Reading a minibinder interface with the thioesterase YbgC

An arginine sits on a loop of the acyl-CoA thioester hydrolase YbgC from Pseudomonadota, offering a positive charge to pair with and a long side chain to lean against. It marks the site for our 79-residue minibinder. All the structures and binding outcomes here are computed predictions, not measurements.

The target sequence: MTKLQNQPHNQSSNQPVYATQYRIYLEDSDAGGIVYHANHLKLFERCRRDWLRELGMTSYFYQAHSAEAASHVTHHSDSGKADIQFVVSQANIRYLRPILLDSEVTVVIEAADCKSASLQLEQRIYDSHQQLLSQAEISIVCVATSKDEKGQTQVRPTRLPKAFVQLLQLAR

The starting binder: MKFTLEEKKKILVDLALSMEGYEEFYKWAAEGSESGVAEVAARFEIESGIDAPITDEEFDELQELFKQKYEEWEAEHNQ

Co-folded model of the target and the binder:
Amino acid sequence: MTKLQNQPHNQSSNQPVYATQYRIYLEDSDAGGIVYHANHLKLFERCRRDWLRELGMTSYFYQAHSAEAASHVTHHSDSGKADIQFVVSQANIRYLRPILLDSEVTVVIEAADCKSASLQLEQRIYDSHQQLLSQAEISIVCVATSKDEKGQTQVRPTRLPKAFVQLLQLAR
Amino acid sequence: MKFTLEEKKKILVDLALSMEGYEEFYKWAAEGSESGVAEVAARFEIESGIDAPITDEEFDELQELFKQKYEEWEAEHNQ
Repeated sequence: MTKLQNQPHNQSSNQPVYATQYRIYLEDSDAGGIVYHANHLKLFERCRRDWLRELGMTSYFYQAHSAEAASHVTHHSDSGKADIQFVVSQANIRYLRPILLDSEVTVVIEAADCKSASLQLEQRIYDSHQQLLSQAEISIVCVATSKDEKGQTQVRPTRLPKAFVQLLQLAR
Repeated sequence: MKFTLEEKKKILVDLALSMEGYEEFYKWAAEGSESGVAEVAARFEIESGIDAPITDEEFDELQELFKQKYEEWEAEHNQ
């Protein structure tokens, strides 16, 4: 996956789309005190969830983990009873420097490109000295989840929700 | 460089033809579902690296095109 190179808003201003700080705990790390490579994805995801929480849009990223949890977190689409969810379609990650146990990092959404059927994010992780530790190009698509006549789950791709697209356009 | 609607139509039809089960994308459009165009558009947007977004109006035009493609596919395969 190629980096976005022609974006006029990808200048080196210190105004990311969203940024937040996390402390690295033992559960994030391997035995050597370095964040396990897969857990970079968890840090990126946590950042996206916190961003959507601040935007008031948390229902699009919550997914049921059990039947009991599913009964409490249901998102309705305008097209009936389908649940609308954002799912990661692709992540292209570069691991540039280790992330250390007990450190504090800043996880950032540098750019958000909201297209008709996908949301493309550039995310980065910096240490407390603003050194780049990892970066990711993350492609997100939207799916509608519904039940068929036999009660079986059907998942179909859909356009990004109009309310979400409008919200991001206004924030610009 | 911008792409015209006619260029986007050709690109998305060609892309759909390269995908397994492309006729289902057309069938979904004939059923009134956005899912066929959304699938192909998302793949174009993610994999091409081209900054040529599909507008809501263009999406609606592509929906009509995919419906037409299903009618053509049906005519060829239901004889």

That arginine is Arg159, and like every residue numbered above 79, it belongs to the target. The binder's Glu34, Asp56 and Asp60 form salt bridges with it, while the binder's third helix runs from there past Pro157 to the stretch from Lys115 to Ser118. Each step alters the working design, meaning the best so far.

Is the effect of I50Y/F59I on affinity positive, negative, or null? Strongly negative, by prediction. Ile50, in a loop, only grazes target Lys115, while Phe59 on the fourth helix rests against Arg159. The variant cannot be placed reliably, so neither substitution can be singled out, and we keep the starting design.

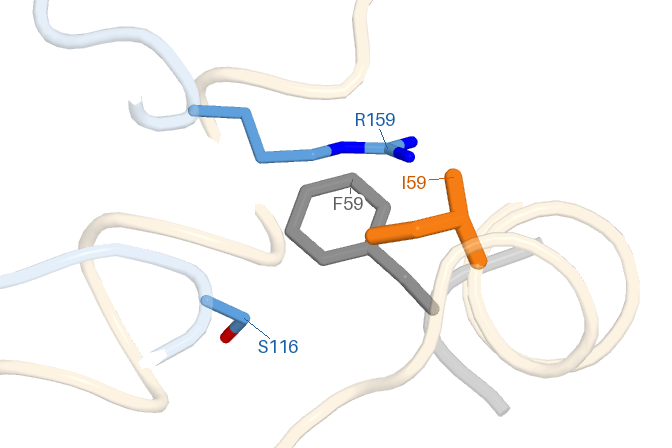
F59I on the earlier pose beside Ser116 and Arg159, with the old side chain gray, the new one orange and target residues blue. Dashes in these pictures mark polar contacts in a single prediction; a bond that most other predictions lack is treated as absent in the text.

How does A38L/E45R change binding? It is predicted to erode it severely. On the third helix, Ala38 lies against Pro157 and Thr158, and Glu45 hydrogen-bonds to the target backbone at Ser116, Ala117 and Ser118. No dependable pose emerges, but backbone NH groups that suit a carboxylate would plausibly reject arginine.

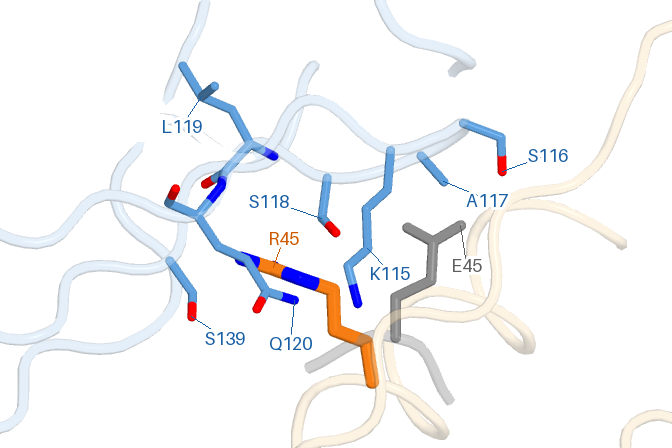
E45R on the earlier pose, near target Lys115 through Gln120.

How does E45R/I46H compare with the working design? It probably underperforms by a wide margin. Glu45 again becomes arginine, and a polar ring replaces Ile46, which nestles against target Ser118 and Ser139. The binder's position is too uncertain for us to read new contacts.

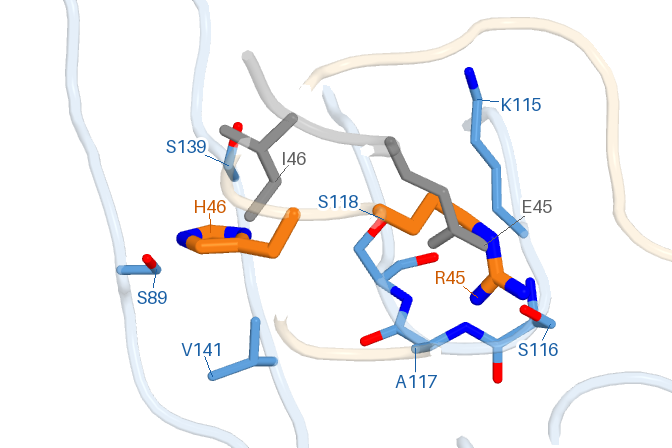
E45R/I46H on the earlier pose, with target Lys115 through Ser118, Ser139 and Val141.

Does S35A/F59H tend to improve or spoil binding? In the model, it tends to spoil it. Ser35 on the third helix touches Arg156 and hydrogen-bonds to the backbone of Pro157, whereas alanine, lacking the hydroxyl, makes no lasting contact. His59 stays against Arg159 and adds a hydrogen bond, yet the pair still loses.

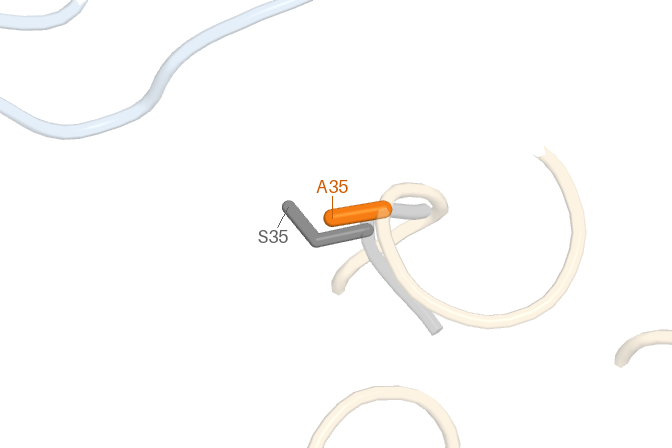
S35A, with the old binder laid onto the new pose.

Does A42G/E45K improve complementarity at the interface? No, predicted binding worsens greatly, and no credible pose remains. Glycine removes the methyl group that Ala42 sets against target Ala117 and may loosen the helix, while lysine reverses the charge at position 45.

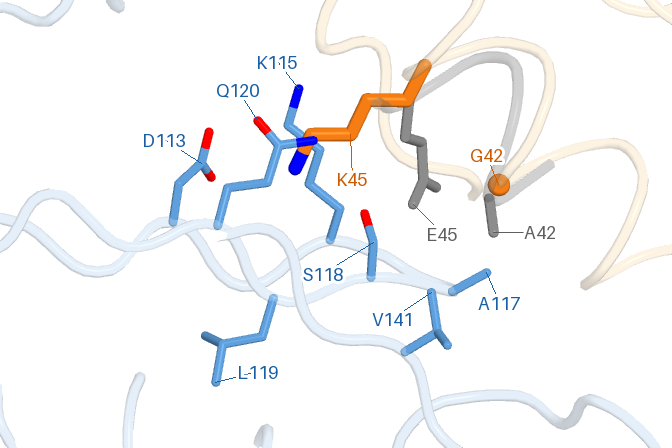
A42G/E45K on the earlier pose, near target Lys115, Ala117, Ser118 and Val141.

Does A38V/A41F improve binding, or is it a liability? It improves predicted binding. Val38 keeps alanine's contacts with Pro157 and Thr158 and also reaches Arg159. One helical turn along, Phe41 leans on Ser116, which Ala41 only brushed. Glu34 and Ile54 gain hydrogen bonds to the target, though Glu45 loses its bond to the Ser116 side chain. Fuller packing may explain the gain, and both substitutions enter the working design.

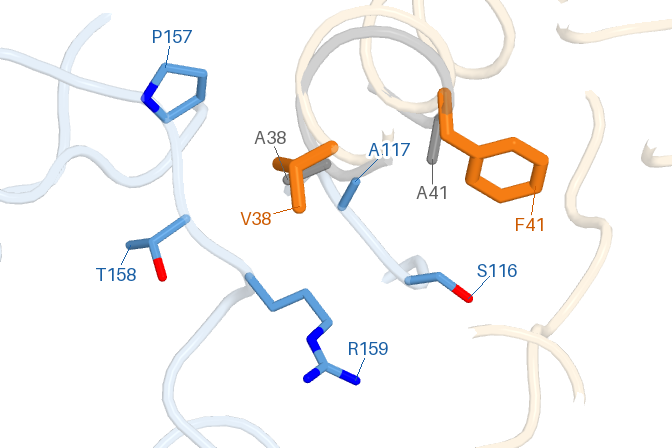
A38V/A41F with target Ser116, Ala117 and Pro157 through Arg159.

Is the effect of E31L/E45D positive, negative, or null? Negative, the model says. Glu31 on the second helix skims Arg156, and leucine finds no steady partner. Asp45 preserves the hydrogen bonds to the target backbone, but its packing moves from Ser116 and Ala117 to Ser118, which Ile46 no longer touches. The shorter acid may fit less comfortably.

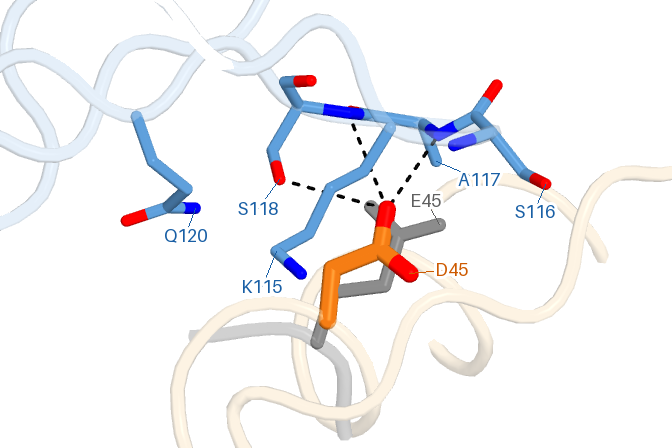
E45D with target Lys115 through Ser118 and Gln120.

What does E39G/E45A do to binding? It sharply erodes computed binding, leaving no trustworthy pose. Glycine removes the third-helix side chain that lies against target Pro157, and Ala45 has no carboxylate to offer. A large loss can therefore occur without a positive charge at position 45.

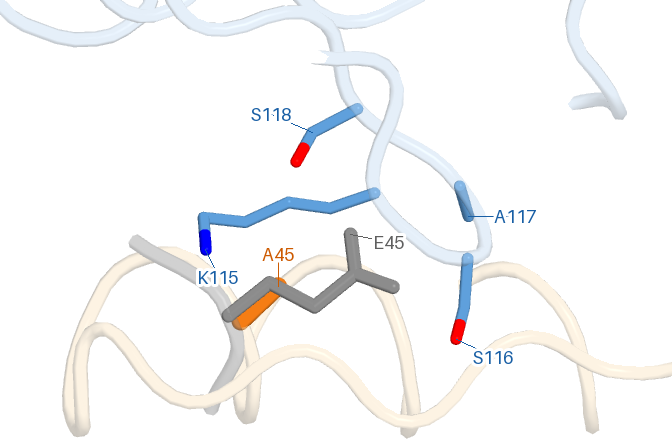
E45A with target Lys115 through Ser118.

How does E34R fare against the working design? It probably falls far short. Glu34, on the third helix, pairs with Arg159 and hydrogen-bonds to its backbone and to Thr158. Arg34 holds none of these, the binder shifts, and Ser35 and Val38 leave Pro157. This lone substitution carries the blame, plausibly because repulsion replaces attraction.

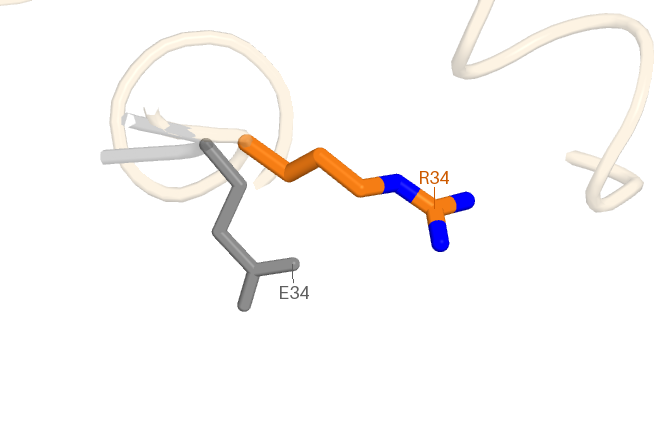
E34R, with the old binder laid onto the new pose.

Would you expect E34D/A42L to improve or spoil binding? The prediction is that it spoils it. Asp34 keeps the hydrogen bonds but loses the salt bridge to Arg159, perhaps for lack of reach. Leu42 extends beyond Ala117 to Val141 and Pro157, while Ser35 and Glu45 give up some packing. Either substitution could be responsible.

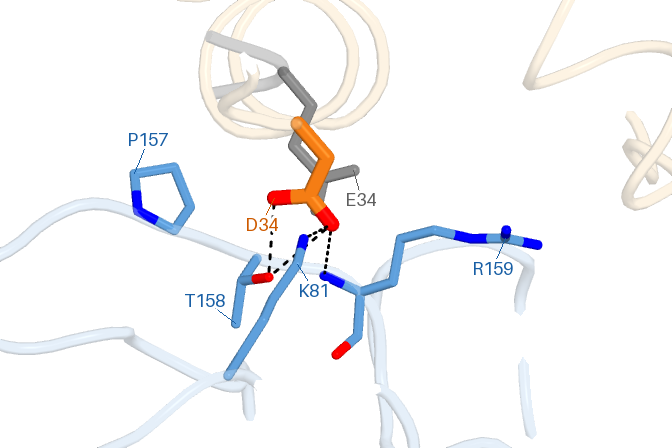
E34D with target Lys81 and Pro157 through Arg159.

Does V38M/P53V make the surfaces fit better? No, modelled binding worsens. Met38 adds Ala117 to valine's contacts. In the binder's loop, Pro53 hardly meets Ser116, whereas Val53 bonds to it through the backbone, and Asp51 bonds to it too. However, Phe41 leaves Ser116 and Ile46 leaves Ser118, so the new contacts may come at a cost.

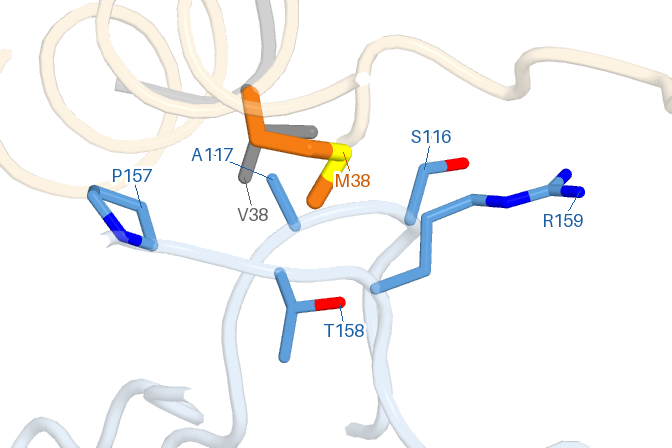
V38M with target Ser116, Ala117 and Pro157 through Arg159.

Is W28Y/V38S an asset or a liability? It is a predicted liability. Trp28 on the second helix lies against Arg156, a contact the smaller tyrosine does not sustain, and Ser38 retains little of valine's packing. The binder shifts, and Glu34 and Ser35 lose hydrogen bonds, suggesting that nonpolar bulk helps seat them.

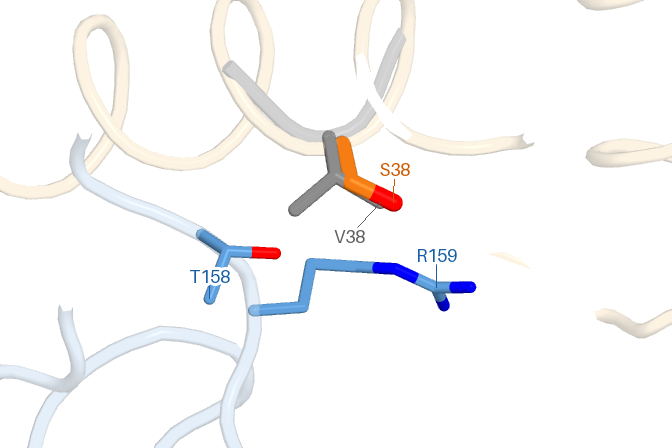
V38S near target Thr158 and Arg159, with the old binder laid onto the new pose.

Which way, if any, does E39I/E45R move affinity? Steeply downward, by prediction. Isoleucine replaces the glutamate beside target Pro157, and arginine again replaces the carboxylate facing Ser116 through Ser118. Without a reliable pose, we learn little about Ile39 itself.

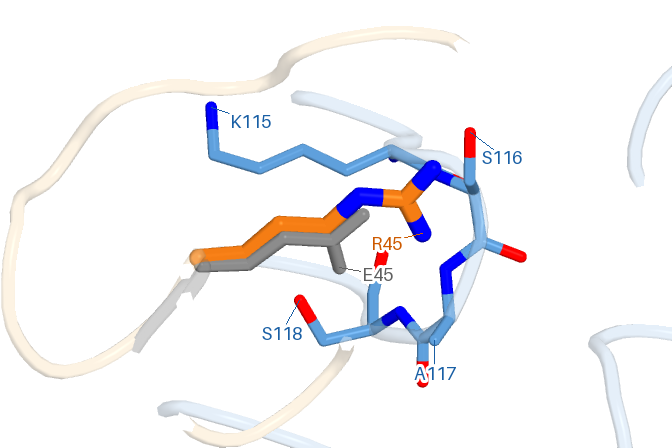
E45R on the earlier pose, with target Lys115 through Ser118.

How does F41A/F59W change binding? It boosts predicted binding greatly. Returning to Ala41 gives up a contact with Ser116, but Trp59 spans Ser116 and Arg159, where phenylalanine packed only against the arginine. Trp28 also gains Pro157, and Ile54 settles against Ser116. The larger ring may use room that Phe41 vacates, though we cannot divide the credit. Both substitutions carry forward.

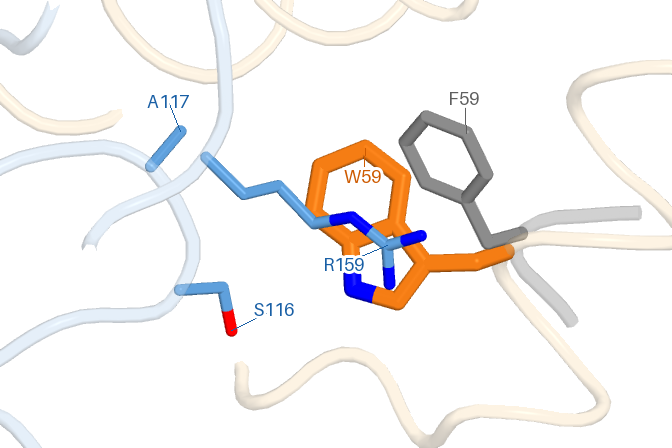
F59W with target Ser116, Ala117 and Arg159.

How does E45I/D56E measure up to this working design? It probably underperforms badly. Ile45 still touches Lys115, Ser116 and Ala117, but loses all of glutamate's hydrogen bonds. On the fourth helix, Asp56 pairs with both Arg159 and Lys162, while Glu56 keeps only Arg159. Packing seems a poor replacement for these polar contacts.

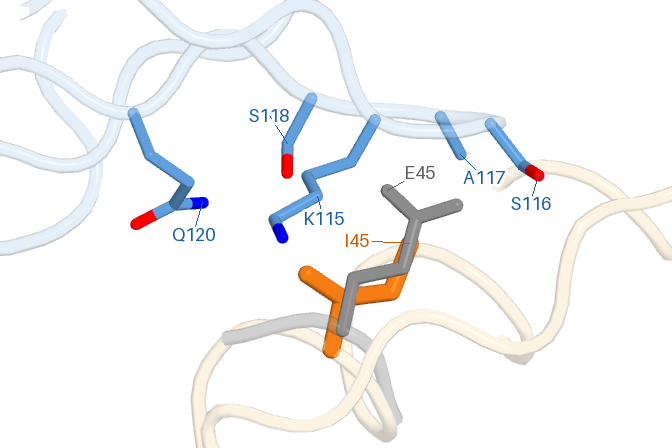
E45I with target Lys115 through Ser118 and Gln120.

Does A42W/E45Q tend to help or spoil binding? It is computed to spoil it severely. Trp42 exchanges Ala117 for Ser89 and Val141, while Trp28 and Ile46 lose packing. Gln45 bonds to Ser118 but no longer to the target backbone. Crowding, the missing charge, or both may be at work.

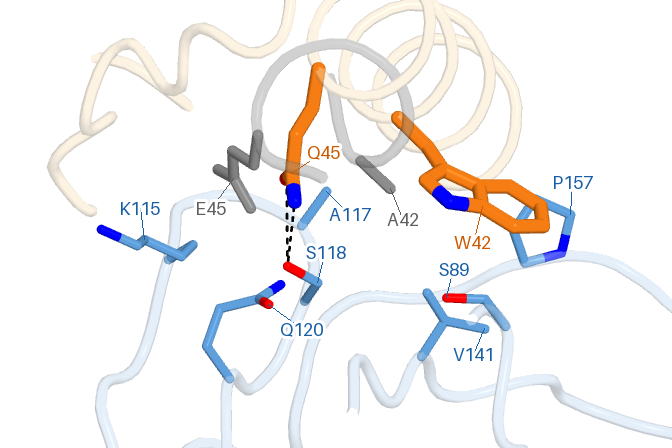
A42W/E45Q with target Ser89, Ala117, Ser118 and Val141.

Does P53G improve complementarity? Yes, predicted binding improves, and we keep the substitution. Where proline scarcely reached target Ser116, Gly53 makes a backbone hydrogen bond, and Asp51 now bonds to Ser116 and rests on Lys115. Proline has no backbone NH, so replacing it supplies a donor. Val53 made similar bonds in a losing variant, so either glycine's small size and flexibility also matter, or Met38 masked a benefit.

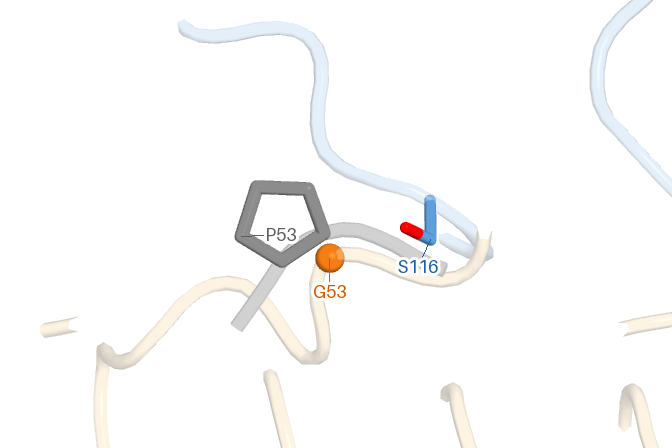
P53G with target Ser116.

The best design overall carries A38V/P53G/F59W. It ranks far above the start, with a confidently predicted interface.

Its sequence: MKFTLEEKKKILVDLALSMEGYEEFYKWAAEGSESGVVEVAARFEIESGIDAGITDEEWDELQELFKQKYEEWEAEHNQ

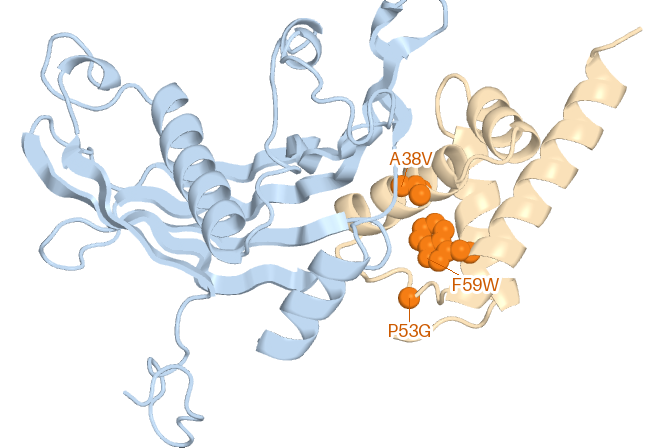
The final complex, target pale blue and binder pale orange, with the substitutions A38V/P53G/F59W marked by orange spheres.

So what does this target want? The predictions favor two binder glutamates: Glu34 against target Thr158 and Arg159, and Glu45 against the backbone of Ser116 through Ser118. Position 45 is never changed alone, but every variant that replaces its glutamate loses, and the one with aspartate loses least.

Around these, the predictions favor valine at 38 over Pro157 through Arg159, tryptophan at 59 together with alanine at 41, and glycine at 53, letting the loop bond to Ser116. The best design also retains Trp28 and Ser35 beside Arg156 and Pro157, a small Ala42 against Ala117, and a nonpolar Ile46 against Gln90 and Ser139, although the evidence for these comes from paired substitutions.

They argue against a positive charge at 34, against losing the carboxylate at 45 and, more tentatively, against shortening either acid or adding bulk at 42. Judge any new contact by what it displaces as well as by what it adds.